Client: How does a binder grip a site where greasy side chains sit beside charges of both signs? My target is large ribosomal subunit protein bL21, and I have a 90-residue minibinder.

The target sequence is MSYAIVQISGKQYKVSEGDKITVARLEAEEGETVKITDVLLASNGTDVKIGEPLVAGAEVSIRITEHNRAPKIRVAKFKSKSKYRKVNGHKQLQTLVEVIKIKA

The starting binder is SEERAREFARILKREFAKLGIKLVHVEFLDEVDEEIIKRFLEEFRRRGEKLGYQEVIIKANGKIYRVSFVLVPDANGRPEIYIKIRKVPQ

A model of the two together, with the target as the first chain:
């Protein structure tokens, strides 16, 4: 079973063909296919290629399914002189993708 | 030799398991000895667990080795490690 470890926007993802995963927001349009060449590791299920740092000639094709917002992350800040506790919500932009092909 | 490589792989698997890390793959491109393995483990522990690709240079017995490794969570968030060790050309 083929898989790869790719780096997208500073984060690493272990992916297999057909996976639907959520990654950090990508610039590409919904429905667009993007080729990821930042491949740290690729495997056909038996043989593993480890990059130094990237696996030459490897790529992972993904299709952009949709752009979404993650649930809000609460940030609590306390003021020593205040009775109030304010909770700030932060949106994290995300992109849902489908892994189409892994070229090892 | 293959037998020595298997022994070192077992040692690495055991030591990473103590840290809660699953050794998925280790590849020895050049012959290594116990000192290289020991020093790599010491350096790994010193640097802490960082995700992604990492590289360390290990010197022992007049030889220089590069250890390239990738630390990544599996589907359950448990860390896995993939390791490649080679001698550095002079």
């Amino acid at each position: 079973m083929s898989y790869a470890i790719v780096q997208i926007s500073g984060k690493q993802y272990k992916v297999s063909e057909g996976d639907k995963i959520t990654v950090a927001r990508l610039e590409a349009e919904e429905g667009e296919t993007v080729k990821i060449t930042d491949v740290l590791l690729a495997s056909n299920g038996t043989d593993v290629k480890i990059g130094e740092p990237l696996v030459a000639g490897a790529e992972v094709s993904i299709r952009i399914t949709e752009h979404n917002r993650a649930p809000k992350i609460r940030v609590a800040k306390f003021k020593s002189k205040s009775k109030y506790r304010k909770v700030n919500g932060h949106k994290q932009l995300q992109t849902l993708v489908e892994v189409i092909k892994i070229k090892a | 030799s293959e037998e020595r490589a298997r022994e070192f792989a077992r040692i690495l698997k055991r030591e990473f398991a103590k840290l809660g890390i699953k050794l998925v793959h280790v590849e020895f491109l050049d012959e290594v000895d116990e000192e290289i393995i020991k020093r790599f483990l010491e350096e790994f522990r010193r640097r802490g667990e960082k995700l992604g690709y990492q590289e360390v240079i290990i010197k022992a017995n007049g030889k220089i080795y590069r250890v390239s490794f990738v630390l990544v969570p599996d589907a359950n968030g448990r860390p896995e490690i993939y390791i490649k060790i080679r001698k550095v050309p002079q």

Consultant: It has to cover the hydrocarbon while giving the charges partners or access to water. The target's strands present Tyr3, Ile5, Leu40, Leu41, Val48 and Ile50, along with polar Gln12 and positive Lys14. A loop adds Gly51, negative Glu52 and Pro53. All the structures and binding effects we discuss are inferred by computation, not observed.

Client: Take p.His25Tyr with p.Ala75Lys. The binder's His25, on its first strand, rests against target Val48 and Ile50, while Ala75, in a loop, has no lasting contact.

Consultant: The pair is predicted to boost binding and becomes the running best. Tyr25 meets the same residues, and Lys75 stays free. Binder Val70 gains target Leu40 and Val72 gains Gln12, though Tyr82 loses Ile50. The larger ring may cover the greasy patch better, but neither mutation is isolated.

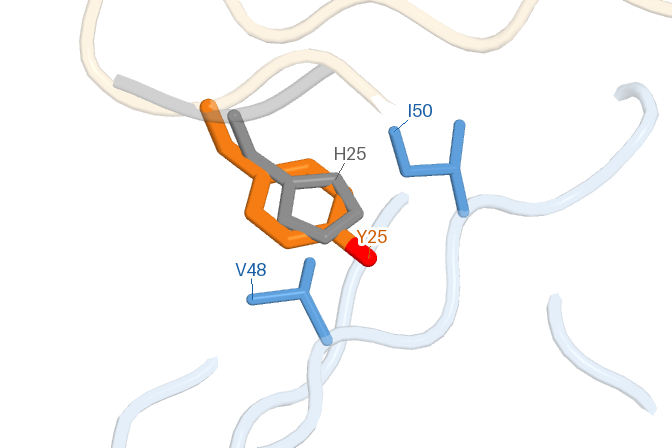
Binder p.His25Tyr beside target Val48 and Ile50, with the old side chain gray, the new one orange and target residues blue. The close-ups each come from a single predicted structure, whose polar contacts are dashed; the description keeps to bonds found in a majority of the models.

Client: What about p.Lys75Tyr with p.Arg86Val? Lys75 has no steady partner, and Arg86, on the binder's fourth strand, forms a salt bridge with target Glu52.

Consultant: The predicted effect is strongly negative. Neither new residue holds a contact. Valine is short and uncharged, so leaving Glu52 without this polar partner is a plausible cost, although the loop mutation may contribute.

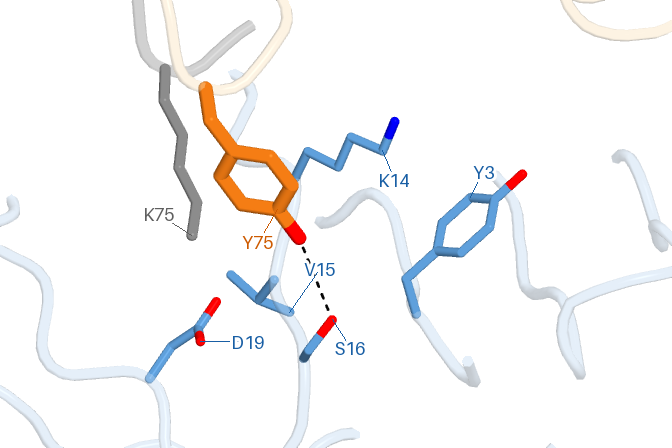
Binder p.Lys75Tyr with target Tyr3, Lys14, Val15, Ser16 and Asp19.

Client: Consider p.Arg66Gln with p.Lys84Met. Both original residues form salt bridges with target Glu52, from the third and fourth strands. Lys84 also lies against Ile50 and Glu52 and hydrogen-bonds to Ile50's backbone.

Consultant: This candidate is much less likely to bind, by the model, and its pose shifts. Gln66 hydrogen-bonds to Glu52, while Met84 merely leans on it. Neutral side chains probably cannot make up for the lost charge pairing and backbone bond.

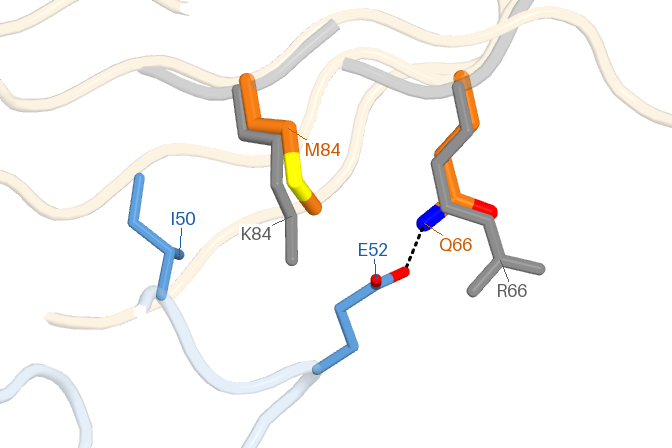
Binder p.Lys84Met and p.Arg66Gln with target Ile50 and Glu52.

Client: And p.Tyr25His with p.Lys84Arg? Tyr25 covers target Val48 and Ile50, and Lys84 links Ile50 and Glu52.

Consultant: The calculation heavily disfavors it. His25 keeps the same partners, and Arg84 retains the backbone bond and salt bridge. Binder Ser68 now touches Glu52, but Arg66 loses its bridge there. Bulkier arginine may disturb its neighbors, and giving up Tyr25 may also cost something.

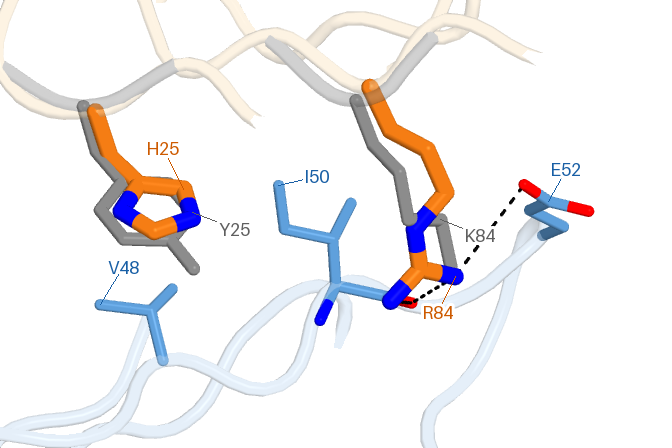
Binder p.Lys84Arg and p.Tyr25His with target Val48, Ile50 and Glu52.

Client: How do p.Tyr53Phe and p.Arg86Trp fare? The binder's Tyr53, on its second strand, lies against target Glu52 and Pro53, and Arg86 pairs with Glu52.

Consultant: They are predicted to diminish binding sharply. Phe53 keeps those contacts, while Trp86 rests on Glu52 without a salt bridge. I suspect that the carboxylate is poorly served by rings making no polar bond to it.

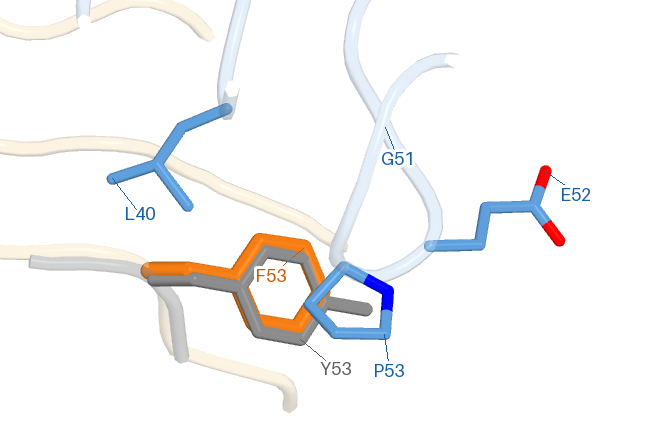
Binder p.Tyr53Phe with target Leu40, Gly51, Glu52 and Pro53.

Client: Suppose we combine p.Lys75Arg and p.Lys84Asn. Lys75 is free of the target, whereas Lys84 holds its Ile50 and Glu52.

Consultant: The predicted effect is large and negative. No reliable pose emerges, so I cannot describe new contacts. Asparagine has neither lysine's reach nor its charge, which seems a likelier cause than the conservative loop mutation.

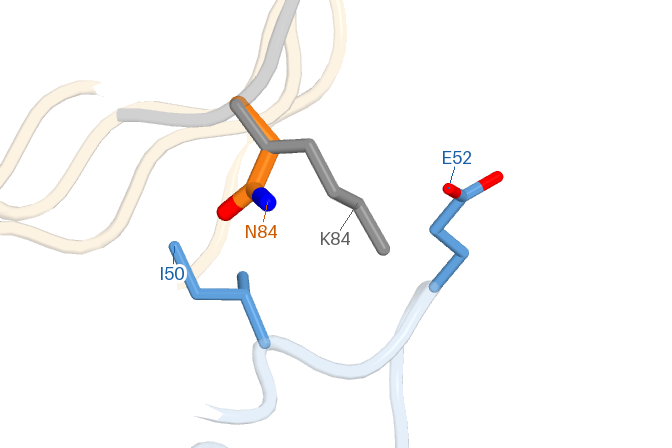
Binder p.Lys84Asn laid onto the earlier design's pose, with target Ile50 and Glu52.

Client: What of p.Leu51Arg with p.Lys84Tyr? The binder's loop residue Leu51 only grazes target Gln12, and Lys84 bonds to Ile50 and Glu52.

Consultant: This candidate is strongly disfavored by the calculation, and its placement is uncertain. A rigid, neutral ring may be a poor substitute for lysine's flexible, charged arm. Arg51's share is unknown.

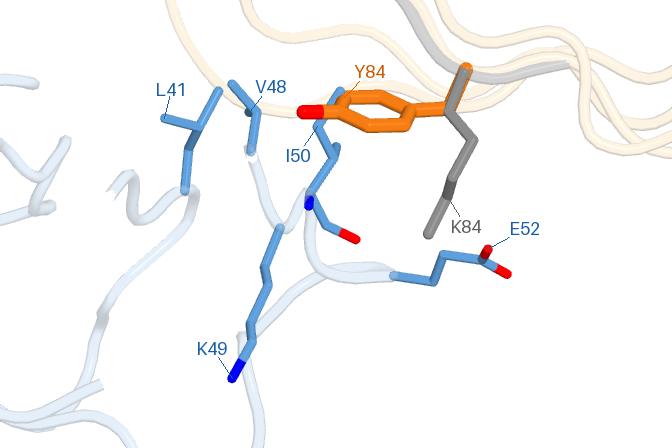
Binder p.Lys84Tyr laid onto the earlier design's pose, with target Leu41, Val48, Lys49, Ile50 and Glu52.

Client: Then there is p.Glu27Gln with p.Ser68Ile. Glu27, on the first strand, brushes target Val48. Ser68, on the third, scarcely reaches Gly51 and Glu52.

Consultant: This candidate is more likely to bind, by the model, and takes over as the running best. Gln27 has no steady contact, while Ile68 settles against Glu52. Isoleucine may fill space beside glutamate's hydrocarbon stem, and removing a negative charge could also help.

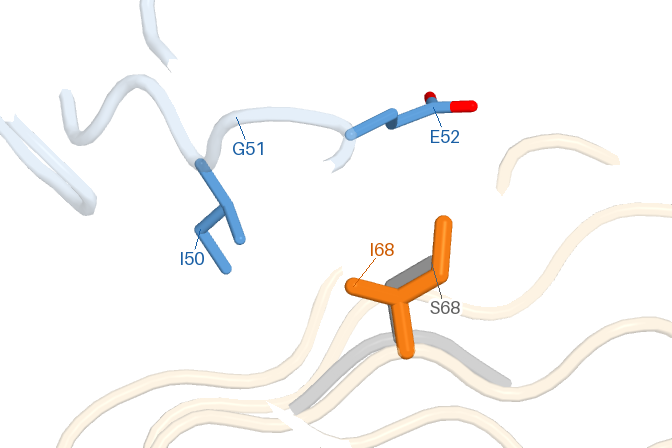
Binder p.Ser68Ile with target Ile50, Gly51 and Glu52.

Client: What happens with p.Tyr82Val and p.Lys84Tyr? On the fourth strand, Tyr82 nestles against target Tyr3, Ile5 and Leu41 and hydrogen-bonds to Lys14. Lys84 engages Ile50 and Glu52.

Consultant: Together they are predicted to diminish binding greatly, and the model finds no dependable pose. Valine presumably leaves much of the ring's space empty, while Tyr84 cannot form a salt bridge.

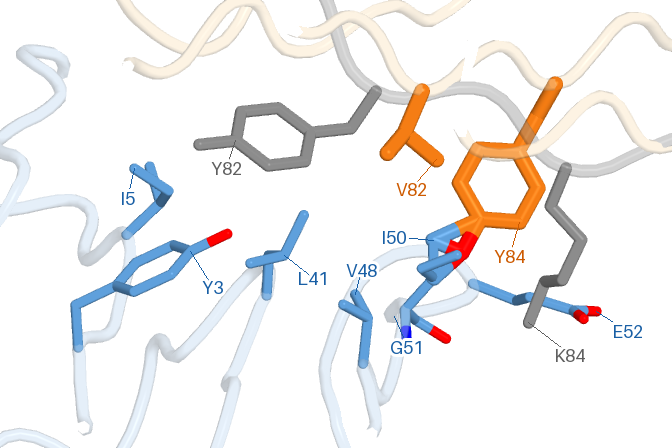
Binder p.Tyr82Val and p.Lys84Tyr with target Tyr3, Ile5, Leu41, Ile50 and Glu52.

Client: And p.Tyr82Val alongside p.Tyr25Phe? Tyr82 spans target Tyr3, Ile5, Leu41 and Lys14, while Tyr25 sits on Val48 and Ile50.

Consultant: The predicted effect is steeply negative. Phe25 keeps its partners, but Val82 reaches only Ile50, and binder Val70 loses Ile5 and Leu40. Binder Tyr53 leaves Glu52 for hydrogen bonds with Gln12 and Gly51. That rearrangement suggests Tyr82 helps seat the sheet, though Tyr25's missing hydroxyl could matter too.

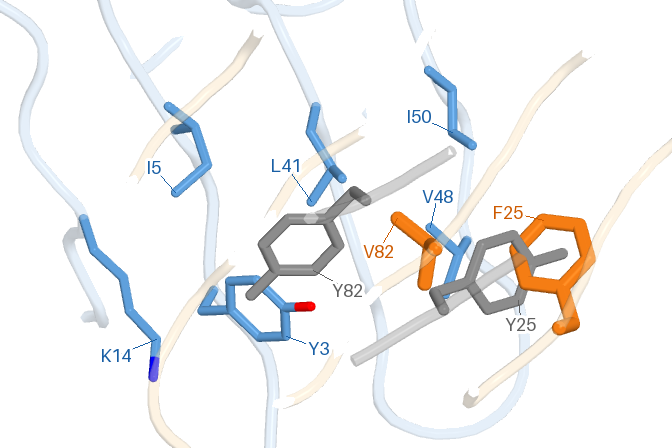
Binder p.Tyr82Val and p.Tyr25Phe with target Tyr3, Ile5, Lys14, Leu41, Val48 and Ile50.

Client: How about p.Tyr53Ser with p.Glu80Asp? Tyr53 now contacts target Leu40, Glu52 and Pro53, and Glu80, on the fourth strand, forms a salt bridge with Lys14.

Consultant: Predicted binding is essentially unchanged, so the running best stands. Ser53 only skims the target, and shorter Asp80 loses the bridge. Binder Tyr82 moves its hydrogen bond from Lys14 to Tyr3, and Val70 trades Ile5 for Leu41. Either the lost contacts matter little or opposing effects cancel.

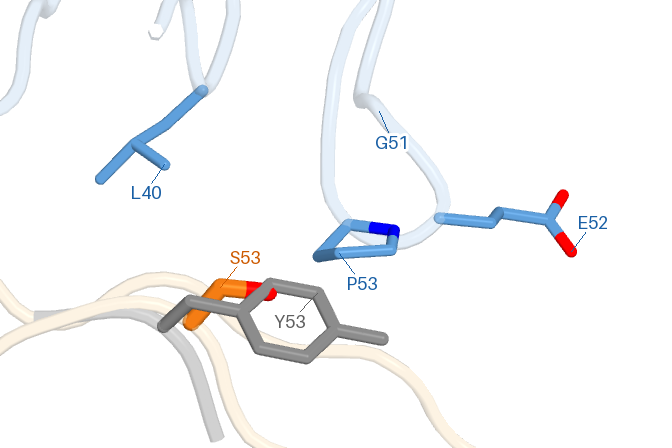
Binder p.Tyr53Ser with target Leu40, Gly51, Glu52 and Pro53.

Client: Take p.Lys84Tyr with p.Arg86Lys. Both original residues pair with target Glu52, and Lys84 also bonds to Ile50's backbone.

Consultant: The candidate is far less likely to bind, by the model. Lys86 preserves its salt bridge, but Tyr84 only rests on Ile50. That points to position 84's lost polar bonds as the probable cause.

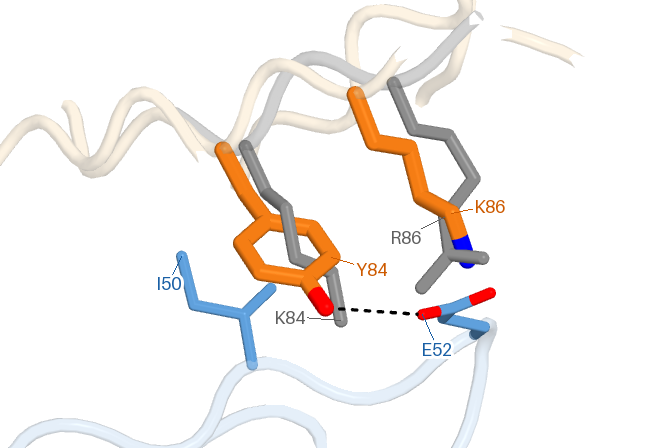
Binder p.Lys84Tyr and p.Arg86Lys with target Ile50 and Glu52.

Client: What about p.Tyr53Ser with p.Pro73Lys? Tyr53 lies on target Leu40, Glu52 and Pro53, while Pro73, on the third strand, has no regular partner.

Consultant: The calculation favors this pair, making it the running best. Ser53 lightly brushes Leu40 and Pro53, and Lys73 makes no lasting contact, so the contacts do not explain the gain. Replacing proline might suit the strand, but that is conjecture.

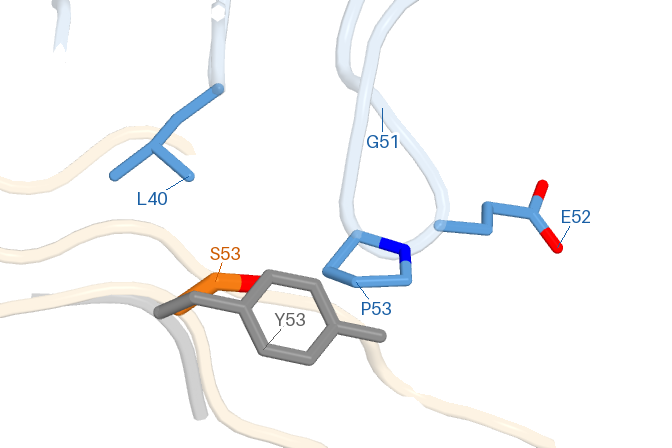
Binder p.Tyr53Ser with target Leu40, Gly51, Glu52 and Pro53.

Client: And p.Ser53Tyr with p.Arg86Tyr? Ser53 hardly meets target Leu40 and Pro53, and Arg86 bridges to Glu52.

Consultant: The predicted effect is about neutral, and neither mutation is kept. Tyr53 regains Glu52 and Pro53, while Tyr86 lies against Glu52 and hydrogen-bonds to it. Unlike valine or tryptophan here, tyrosine supplies a polar bond, which may stand in for the salt bridge.

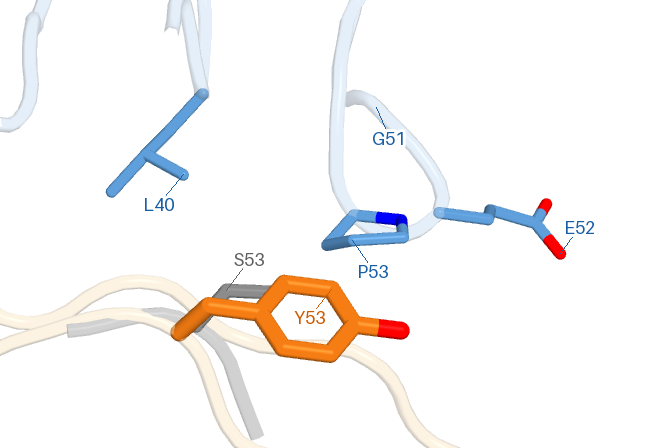
Binder p.Ser53Tyr with target Leu40, Gly51, Glu52 and Pro53.

Client: Consider p.Ile68Lys with p.Lys84Leu. Ile68 presses on target Glu52, and Lys84 bonds to Glu52 and Ile50.

Consultant: This is predicted to diminish binding severely. Lys68 touches Glu52 without forming a salt bridge, Leu84 keeps only nonpolar contact with Ile50 and Glu52, and binder Arg66 loses its bridge. A nearby positive charge apparently does not replace a well-placed one.

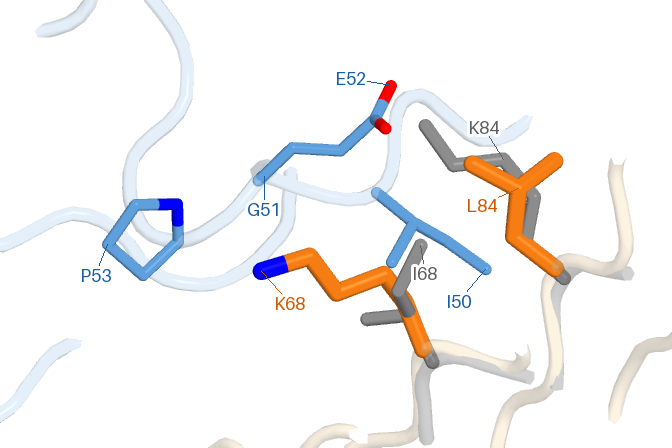
Binder p.Lys84Leu and p.Ile68Lys with target Ile50, Gly51, Glu52 and Pro53.

Client: How do p.Arg66Leu and p.Tyr82Met do? Arg66 lies against target Glu52 and pairs with it. Tyr82 contacts Tyr3, Ile5 and Leu41 and bonds to Lys14.

Consultant: They are heavily disfavored by the calculation, with no trustworthy pose. Leucine lacks the charge, and methionine lacks the ring and hydroxyl, so both parts of the interface may suffer.

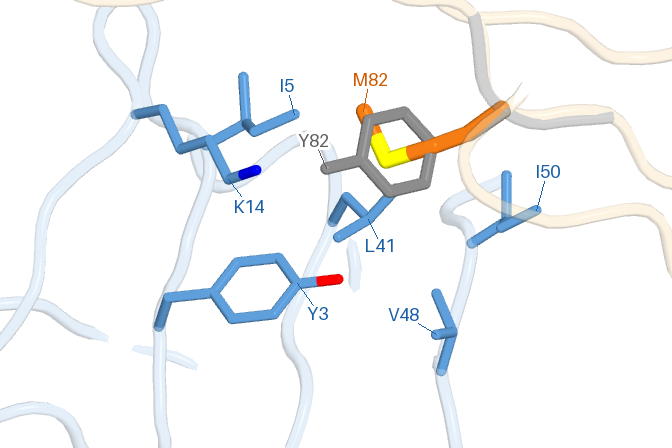
Binder p.Tyr82Met laid onto the earlier design's pose, with target Tyr3, Ile5, Lys14, Leu41, Val48 and Ile50.

Client: Which design comes out on top?

Consultant: The one carrying p.His25Tyr, p.Glu27Gln, p.Tyr53Ser, p.Ser68Ile, p.Pro73Lys and p.Ala75Lys. It is far more likely to bind than the start, by the model, and its predicted interface is confident.

Its sequence is SEERAREFARILKREFAKLGIKLVYVQFLDEVDEEIIKRFLEEFRRRGEKLGSQEVIIKANGKIYRVIFVLVKDKNGRPEIYIKIRKVPQ

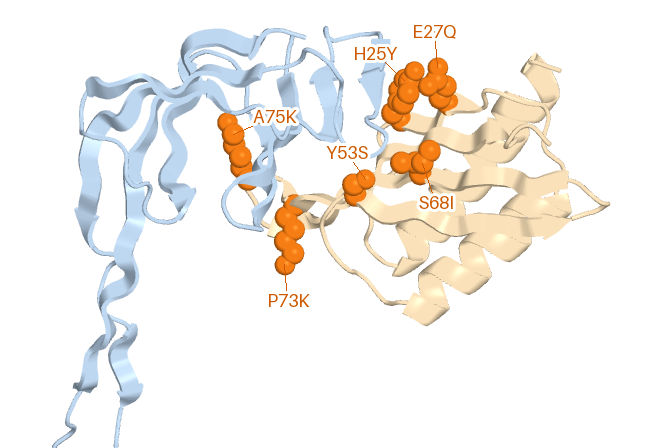
The whole final complex, with the target pale blue, the binder pale orange and side chains that differ from the start as orange spheres.

Client: So what does this target want from a binder?

Consultant: The predictions favor a sheet with nonpolar coverage and precisely placed polar groups. Binder Tyr25 covers target Val48 and Ile50, while Val70 and Val72 cover Ile5. Tyr82 fits against Tyr3, Ile5 and Leu41 and bonds to Lys14, whose salt bridge with binder Glu80 appears less critical.

Around target Glu52, they favor Lys84, which also reaches Ile50's backbone, with Arg66 alongside and hydrophobic Ile68 against the stem. Binder position 86 seems to need a polar partner for Glu52, such as arginine or tyrosine, while position 53 can be small.

Because the mutations come in pairs, individual roles remain inferences. Still, the predictions argue against shrinking Tyr82, neutralizing Arg66, putting a greasy residue at 86 or replacing Lys84, even with arginine.